Mutations in a nanobody designed against GvpO

The target was GvpO, a gas vesicle synthesis protein from Eubacteriales, possibly just one domain of it. The site combined a hydrophobic patch of helix with a nearby strand and the loop leading into it.

Target sequence: MLIQKVITVVTEFFNEVLKKSGSVIAVAPQQDEGWKVQIEVAEDTEYMRKRARDDLMALYEVTVDRELQITSFERLSLRERDVR

Starting nanobody (VHH): QVQLVESGGGLVQPGGSLRLSCAASGFDFIPSRINWVRQPPGKGLEWVSGILLFNGLTTYADSVEGRFTIIRDNDKKMVYLQMTSLKTEDTAVYYCAKDKDGVNFYDKDIENLISEGQGTQVTVSS

The two are predicted to dock like this:
């Protein structure tokens, strides 16, 4: 199914290229037969590691074209991870 | 520190060829888009070409499409601009630039780009 391929492409891009583990939280088809994908990732910065903090989550929006190529990504927001 | 160092400019006759080089350091290279922008004499900056380093997709300004080729060498962290069929209106200082935040293949707005080098002069004259 094409949505599963889109999720895989975005997830693998974040894991392999950006080195960030994340979960896709939204997939929206676009009029040009592409996709907008929202993925939430843990931000693992050197600053956070030095202070033993791993408590920021970033939301990214990713554009995927009809040929399953990533054409844009940007950070939309940062939030503190909920701690139980 | 982002560093983008341009080289390879020179004086060439109309119809001639040059290859510009951009040496990149100080940022995550592969997730980036690298762009060439130019400033003709007495004019503002204009976007010329861009390449997504992670998948090799390229874009060109209409004025250079078919004559210029942007090329990546990810192992050496280099980007090139191969220019052919040069015209006098290609005379400019050429700069290498990356996106400030995120990446957008279709964004040609030079205000969203970072250029740190001094540029390299290309002069096309008879």
């Amino acid at each position: 199914m094409l949505i599963q391929k889109v999720i895989t492409v975005v997830t693998e891009f974040f894991n392999e290229v950006l080195k960030k583990s994340g979960s896709v939280i939204a997939v929206a088809p676009q009029q040009d037969e592409g996709w907008k994908v929202q993925i939430e990732v843990a931000e693992d910065t050197e600053y956070m590691r030095k202070r033993a903090r791993d408590d920021l989550m970033a939301l990214y929006e990713v554009t995927v074209d009809r040929e399953l190529q990533i054409t844009s990504f940007e950070r939309l927001s940062l939030r503190e991870r909920d701690v139980r | 520190q982002v560093q983008l160092v341009e080289s390879g400019g020179g004086l060439v006759q109309p119809g001639g060829s040059l290859r510009l080089s951009c040496a990149a350091s100080g940022f995550d290279f592969i997730p980036s888009r690298i762009n060439w922008v130019r400033q003709p004499p007495g004019k503002g900056l204009e976007w010329v070409s861009g390449i997504l380093l992670f998948n090799g997709l390229t874009t060109y300004a209409d004025s250079v499409e078919g004559r210029f080729t942007i090329i990546r060498d990810n192992d050496k962290k280099m980007v090139y601009l191969q220019m052919t069929s040069l015209k006098t209106e290609d005379t400019a200082v050429y700069y290498c630039a990356k996106d400030k935040d995120g990446v957008n293949f279709y964004d040609k707005d030079i205000e969203n780009l970072i250029s740190e080098g001094q540029g390299t002069q290309v002069t096309v004259s008879s």

Residues were numbered sequentially along each chain, not by an antibody scheme. Every structure and every effect on binding was computed rather than measured.

In the starting model, binder P31 lay against V17 and L18 of the target helix, and binder F54 sat among target F13, I70 and F73. Binder N55 and L57 met the target loop at I70 and Q69, while binder L52, V103, N104 and F105 lined the target strand from T71 to F73. Each round made one mutation in the reference, meaning the best design so far, and was judged against it.

Round 1 made F105Y. Binder F105 had rested against target T71 and shared a backbone hydrogen bond with it. Against the reference, the prediction came out worse, and the mutation was dropped. The variant could not be placed reliably on the target, so its contacts were unknown. Tyrosine adds only a hydroxyl, which suggested that extra length or polarity at the ring tip was unwelcome.

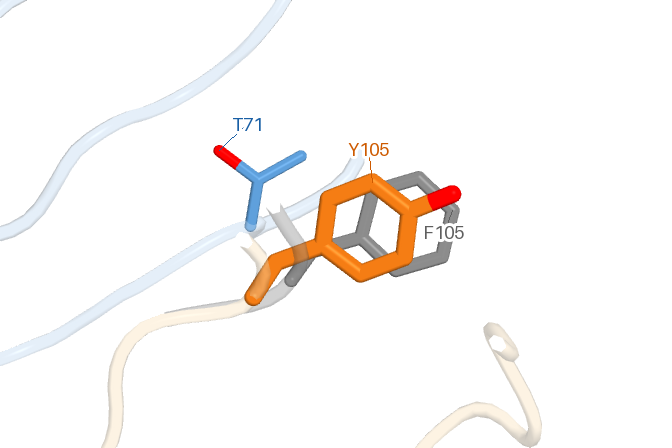
Binder mutation F105Y beside target T71, with the old side chain in gray, the new one in orange and the target in blue. The close-ups each come from a single predicted structure, whose polar contacts are dashed; only those that persist from model to model count as bonds in the text.

Round 2 made F54Y, changing the binder ring that touched target F13, I70 and F73. The computed binding call was greatly weakened relative to the reference, and F54 stayed. No trustworthy bound arrangement emerged. All three target neighbors are hydrophobic, so a hydroxyl among them would probably give up water without finding a hydrogen bond partner.

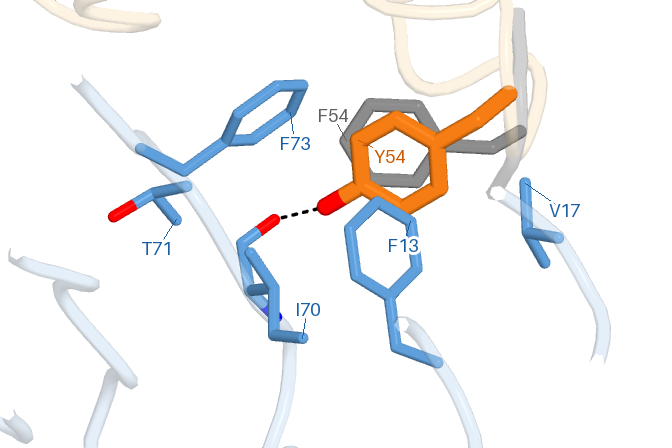
Binder mutation F54Y with target F13, V17, I70, T71 and F73.

Round 3 made I30L. Binder I30 had only grazed target V17. By the prediction, I30L left the binder holding the target more tightly, and the variant became the reference. L30 now packed against V17. Leucine is the same size as isoleucine but branches one carbon farther from the backbone, which likely brought more nonpolar surface within reach of the helix.

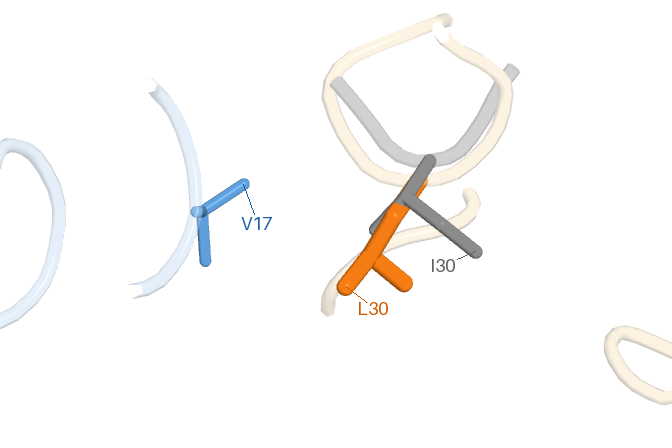
Binder mutation I30L beside target V17.

Round 4 made G102L, where the binder glycine had made faint contact with target F73. The prediction was far worse than for the reference, so glycine stayed. The model settled on no dependable complex. This loop may have accommodated leucine's particular shape poorly, but there were no contacts to confirm that.

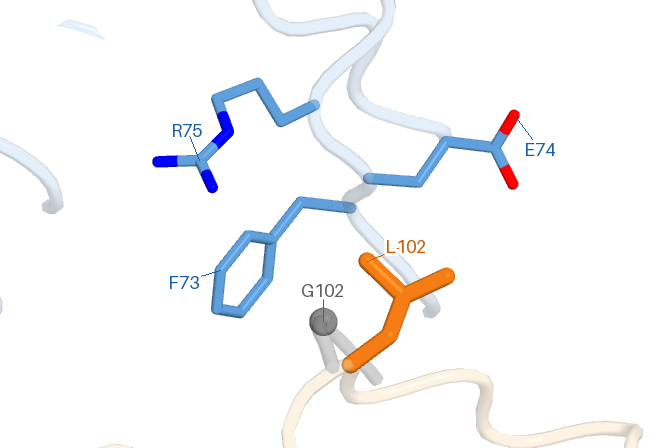
Binder mutation G102L with target F73, E74 and R75.

Round 5 made V103K. Binder V103 had lain against target F73, with a hydrogen bond joining their backbones. Predicted binding was much weaker than that of the reference, and the mutation was discarded. The binder's position became uncertain. A long, charged lysine was probably a poor substitute for a compact nonpolar group beside an aromatic ring, and valine also favors the extended backbone that strand pairing needs.

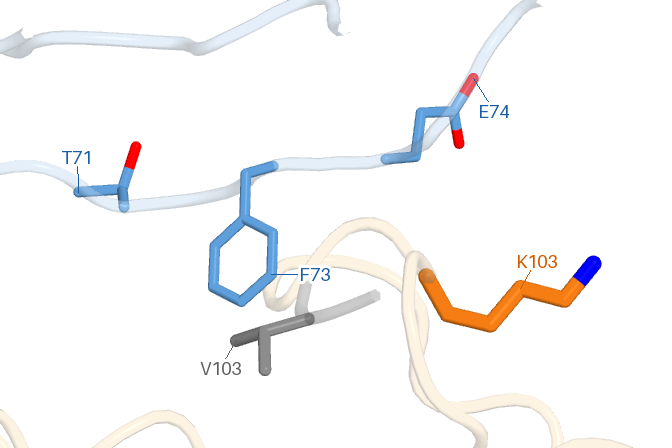
Binder mutation V103K, laid onto the earlier design's pose, with target T71, F73 and E74.

Round 6 made F54Y again, now in the design carrying L30. Binder F54 still touched target F13, I70 and F73. The mutation was expected to leave the binder gripping far less tightly, and it was not kept. Once more the complex could not be modelled with confidence. The change at binder position 30 had apparently done nothing to make a hydroxyl tolerable here.

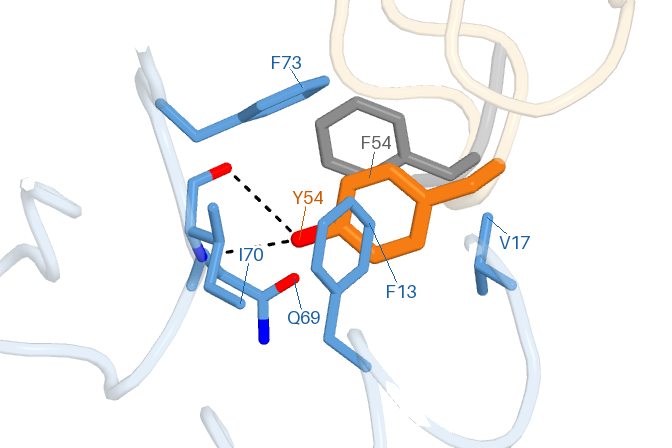
Binder mutation F54Y with target F13, V17, Q69, I70 and F73.

Round 7 made Y106K. Binder Y106 had just brushed target T71. Set against the reference, the variant was predicted to be far worse, and tyrosine was retained. No reliable placement was found. So light a contact did not explain so large a loss, though the ring may have supported the binder loop that paired with the target strand.

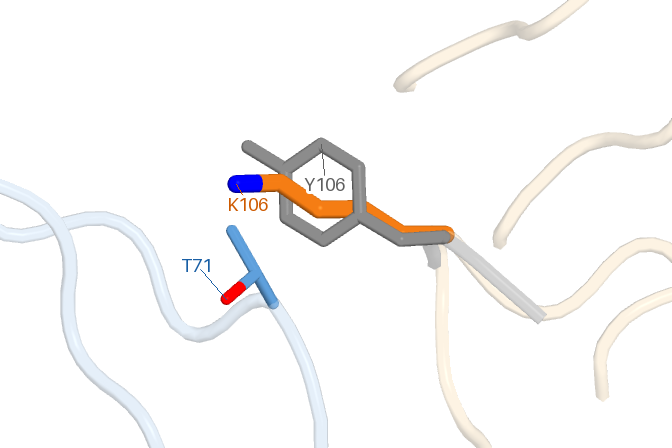
Binder mutation Y106K beside target T71.

Round 8 made F54Q, putting an amide in place of the binder ring that lay among target F13, I70 and F73. The computed call was sharply weakened binding, and the reference stood. The model gave no firm picture of the new contacts. Glutamine is polar and flexible, and it presumably could not replace a broad nonpolar face in this cluster.

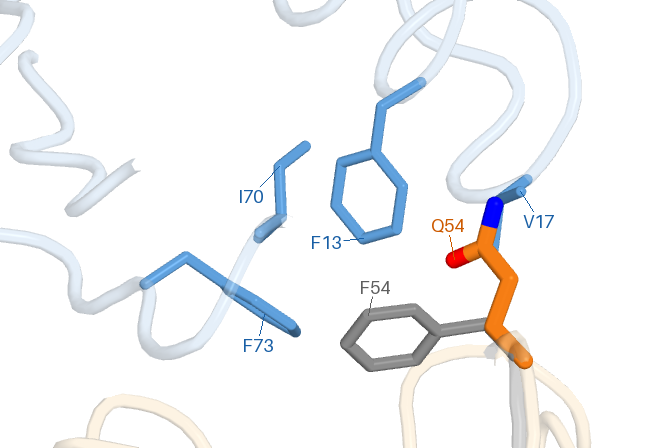
Binder mutation F54Q, laid onto the earlier design's pose, with target F13, V17, I70 and F73.

Round 9 made P31V. Binder P31 had nestled against target V17 and L18. In the model, P31V left the binder attached much less tightly, so proline stayed. The bound geometry was unresolved. Since valine is also small and nonpolar, the loss pointed to proline's ring, either for its fit against the helix or for its restraint of the binder backbone.

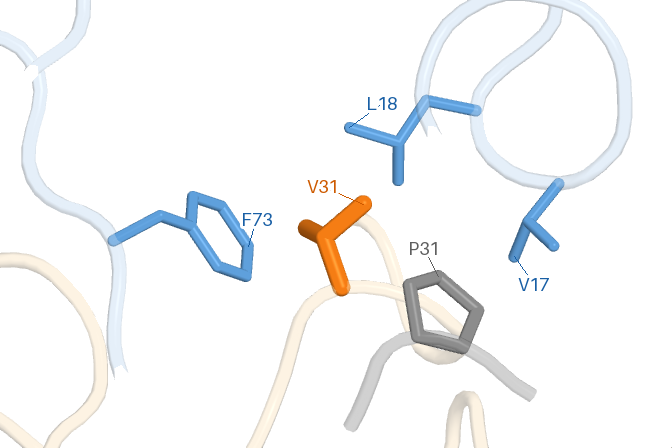
Binder mutation P31V with target V17, L18 and F73.

Round 10 made F105L. Binder F105 had leaned on target T71 and hydrogen bonded to it, backbone to backbone. The prediction came out far better than for the reference, and the mutation was carried forward alongside I30L. L105 kept both interactions with T71. Elsewhere, binder Y106 gained packing against target T71 and binder F54 against target V17, and binder L52 picked up the T71 contact also seen in the starting model. A smaller nonpolar side chain may have let the neighbors settle closer, a reading consistent with the loss predicted for the larger tyrosine.

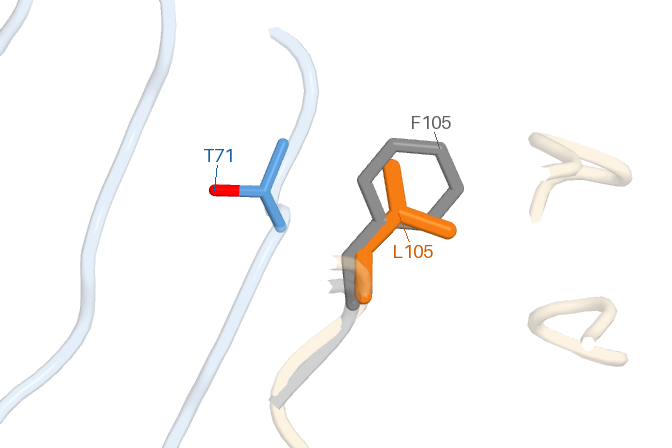
Binder mutation F105L beside target T71.

Round 11 made I110P, at a binder position with no consistent contact with the target. The computed binding call was improved, and this variant became the reference. P110 made no lasting contact either, although binder F54 recovered the packing against target F73 seen in earlier models. Proline might have stiffened the binder loop carrying residues 103 to 106, but the contacts offered no direct explanation.

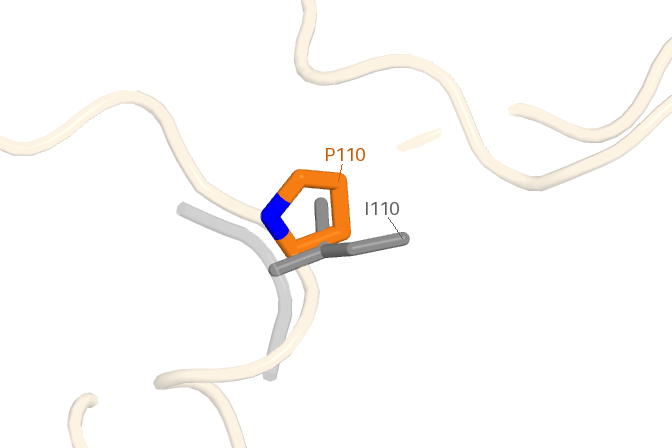
Binder mutation I110P, with no target residue near enough to be drawn.

Round 12 made N55E. Binder N55 had formed a hydrogen bond to the backbone of target I70. N55E was predicted to leave the binder holding on far more loosely, and it was set aside. No convincing complex remained. Asparagine's amide can donate a hydrogen bond to a backbone carbonyl, whereas glutamate is longer, charged and normally only an acceptor, so that link was probably lost.

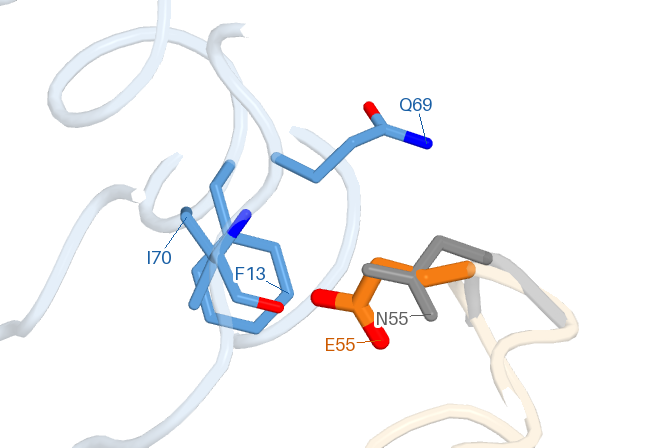
Binder mutation N55E, laid onto the earlier design's pose, with target F13, Q69 and I70.

Round 13 made L30D, where the binder leucine had pressed against target V17. Compared with the reference, the prediction was worse, and L30 was kept. D30 only skimmed V17. A short, charged side chain likely offered little to this nonpolar patch, and as with isoleucine, lighter contact went with a poorer prediction.

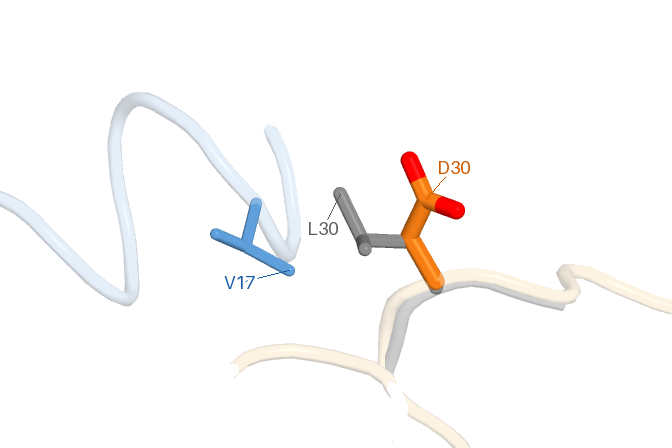
Binder mutation L30D beside target V17.

Round 14 made V103E. Binder V103 still met target F73 through both packing and a backbone hydrogen bond. Modelled binding was greatly weakened relative to the reference, so valine remained. The binder had no well-defined position on the target. With both lysine and glutamate faring badly, the likely cause was the loss of a compact hydrophobic residue, whatever the sign of the new charge.

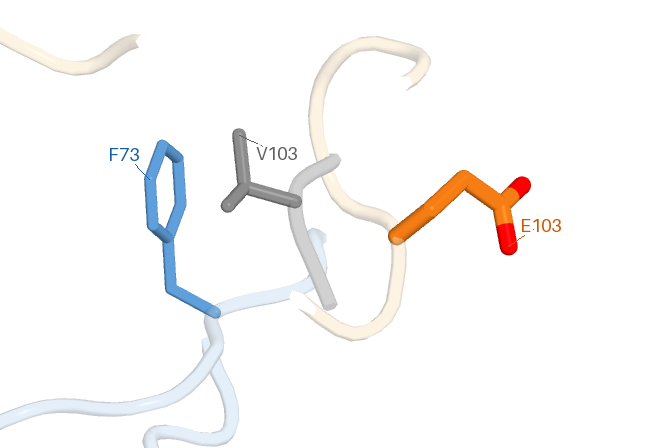
Binder mutation V103E beside target F73.

Round 15 made G102I. In the current reference, binder G102 lightly touched target F73 and E74. The mutation was expected to leave the binder bound less tightly, and it was not adopted. I102 did pack against target E74, so an added contact was no guarantee of a gain. A branched nonpolar group may have been a poor partner for that acidic residue, or may have strained the binder loop.

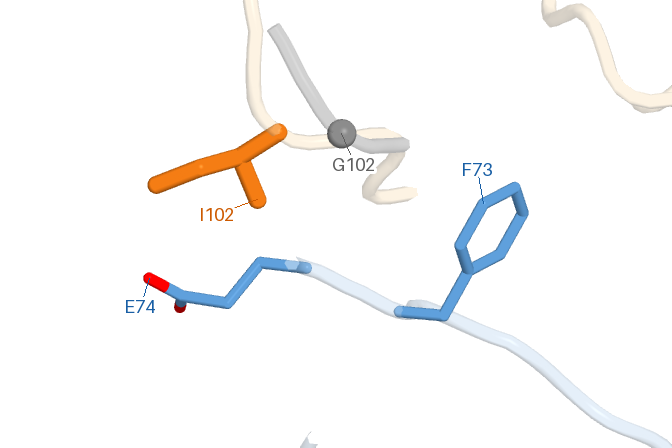
Binder mutation G102I with target F73 and E74.

Round 16 made F54L, again at the binder residue bridging target F13, I70 and F73. The computed result was far worse than for the reference, and phenylalanine stayed. The interface was too uncertain to read. Leucine preserved the nonpolar character, so together with tyrosine and glutamine it suggested that this cluster needed a flat ring of phenylalanine's size with no polar tip.

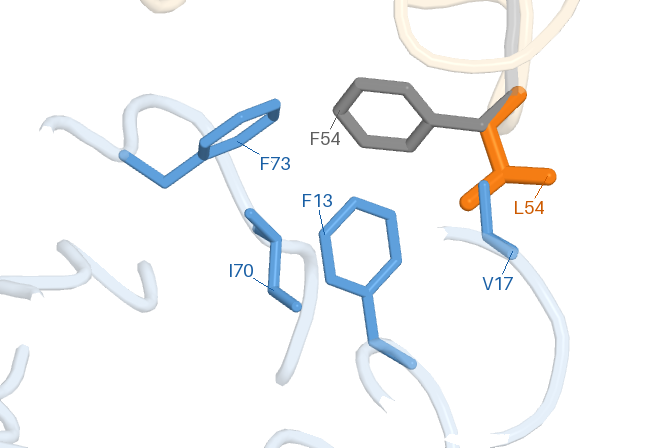
Binder mutation F54L, laid onto the earlier design's pose, with target F13, V17, I70 and F73.

Round 17 made G102R, replacing the binder glycine that grazed target F73 and E74. The computed binding call was about unchanged, and the reference was retained. R102 packed against target E74 but also came close to the positive charge of target K36. Attraction to one may have offset repulsion from the other. Size alone therefore seemed unlikely to explain the leucine and isoleucine results, and arginine's flexible chain and polar end may have suited this spot better than their branched hydrocarbons.

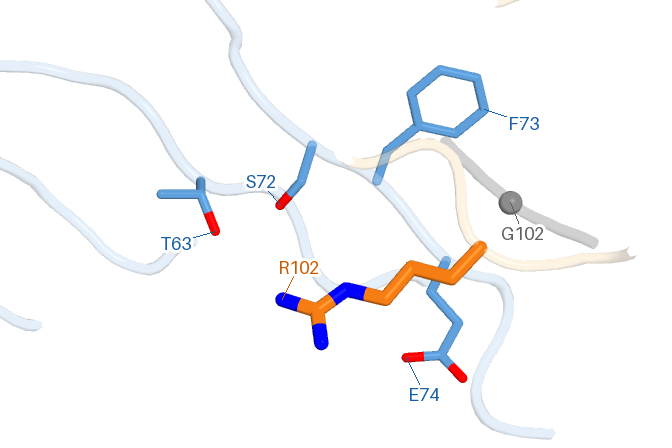
Binder mutation G102R with target T63, S72, F73 and E74.

The best design overall was the reference from round 11, carrying I30L, F105L and I110P. It was predicted to bind far better than the starting nanobody, and its interface was modelled with confidence.

Final nanobody: QVQLVESGGGLVQPGGSLRLSCAASGFDFLPSRINWVRQPPGKGLEWVSGILLFNGLTTYADSVEGRFTIIRDNDKKMVYLQMTSLKTEDTAVYYCAKDKDGVNLYDKDPENLISEGQGTQVTVSS

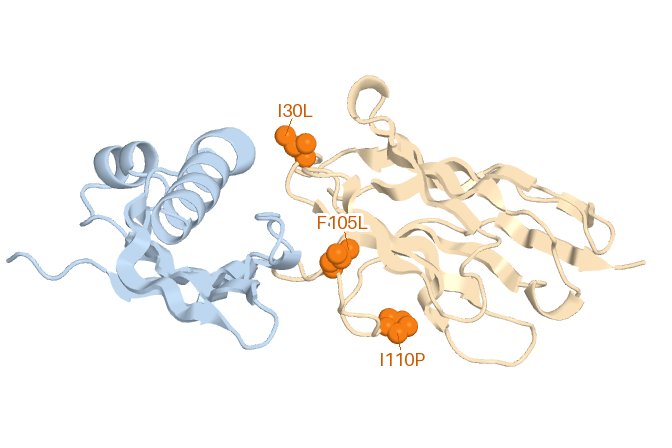
The whole final complex, with the target in pale blue, the binder in pale orange and the side chains that differ from the start as orange spheres.

Taken together, the predictions favored a binder that covered the target's hydrophobic patch with closely fitted nonpolar side chains. That meant phenylalanine at binder position 54 among target F13, I70 and F73, proline at binder 31 against target V17 and L18, and leucine at binder 30 reaching V17. Along the target strand, they favored backbone hydrogen bonds from modestly sized hydrophobic residues, binder V103 to target F73 and binder L105 to target T71, with binder Y106 alongside. Asparagine at binder 55 supplied the hydrogen bond to the backbone of target I70, and proline was preferred at binder 110, outside the contact surface. Binder L52, L57 and N104 also lined the interface but were never varied.

The predictions disfavored the charged residues tried at binder positions 30, 55, 103 and 106, every replacement tried for F54, valine at 31, and an aromatic ring at 105. At binder position 102, glycine sufficed and arginine was tolerated, while leucine and isoleucine were best avoided.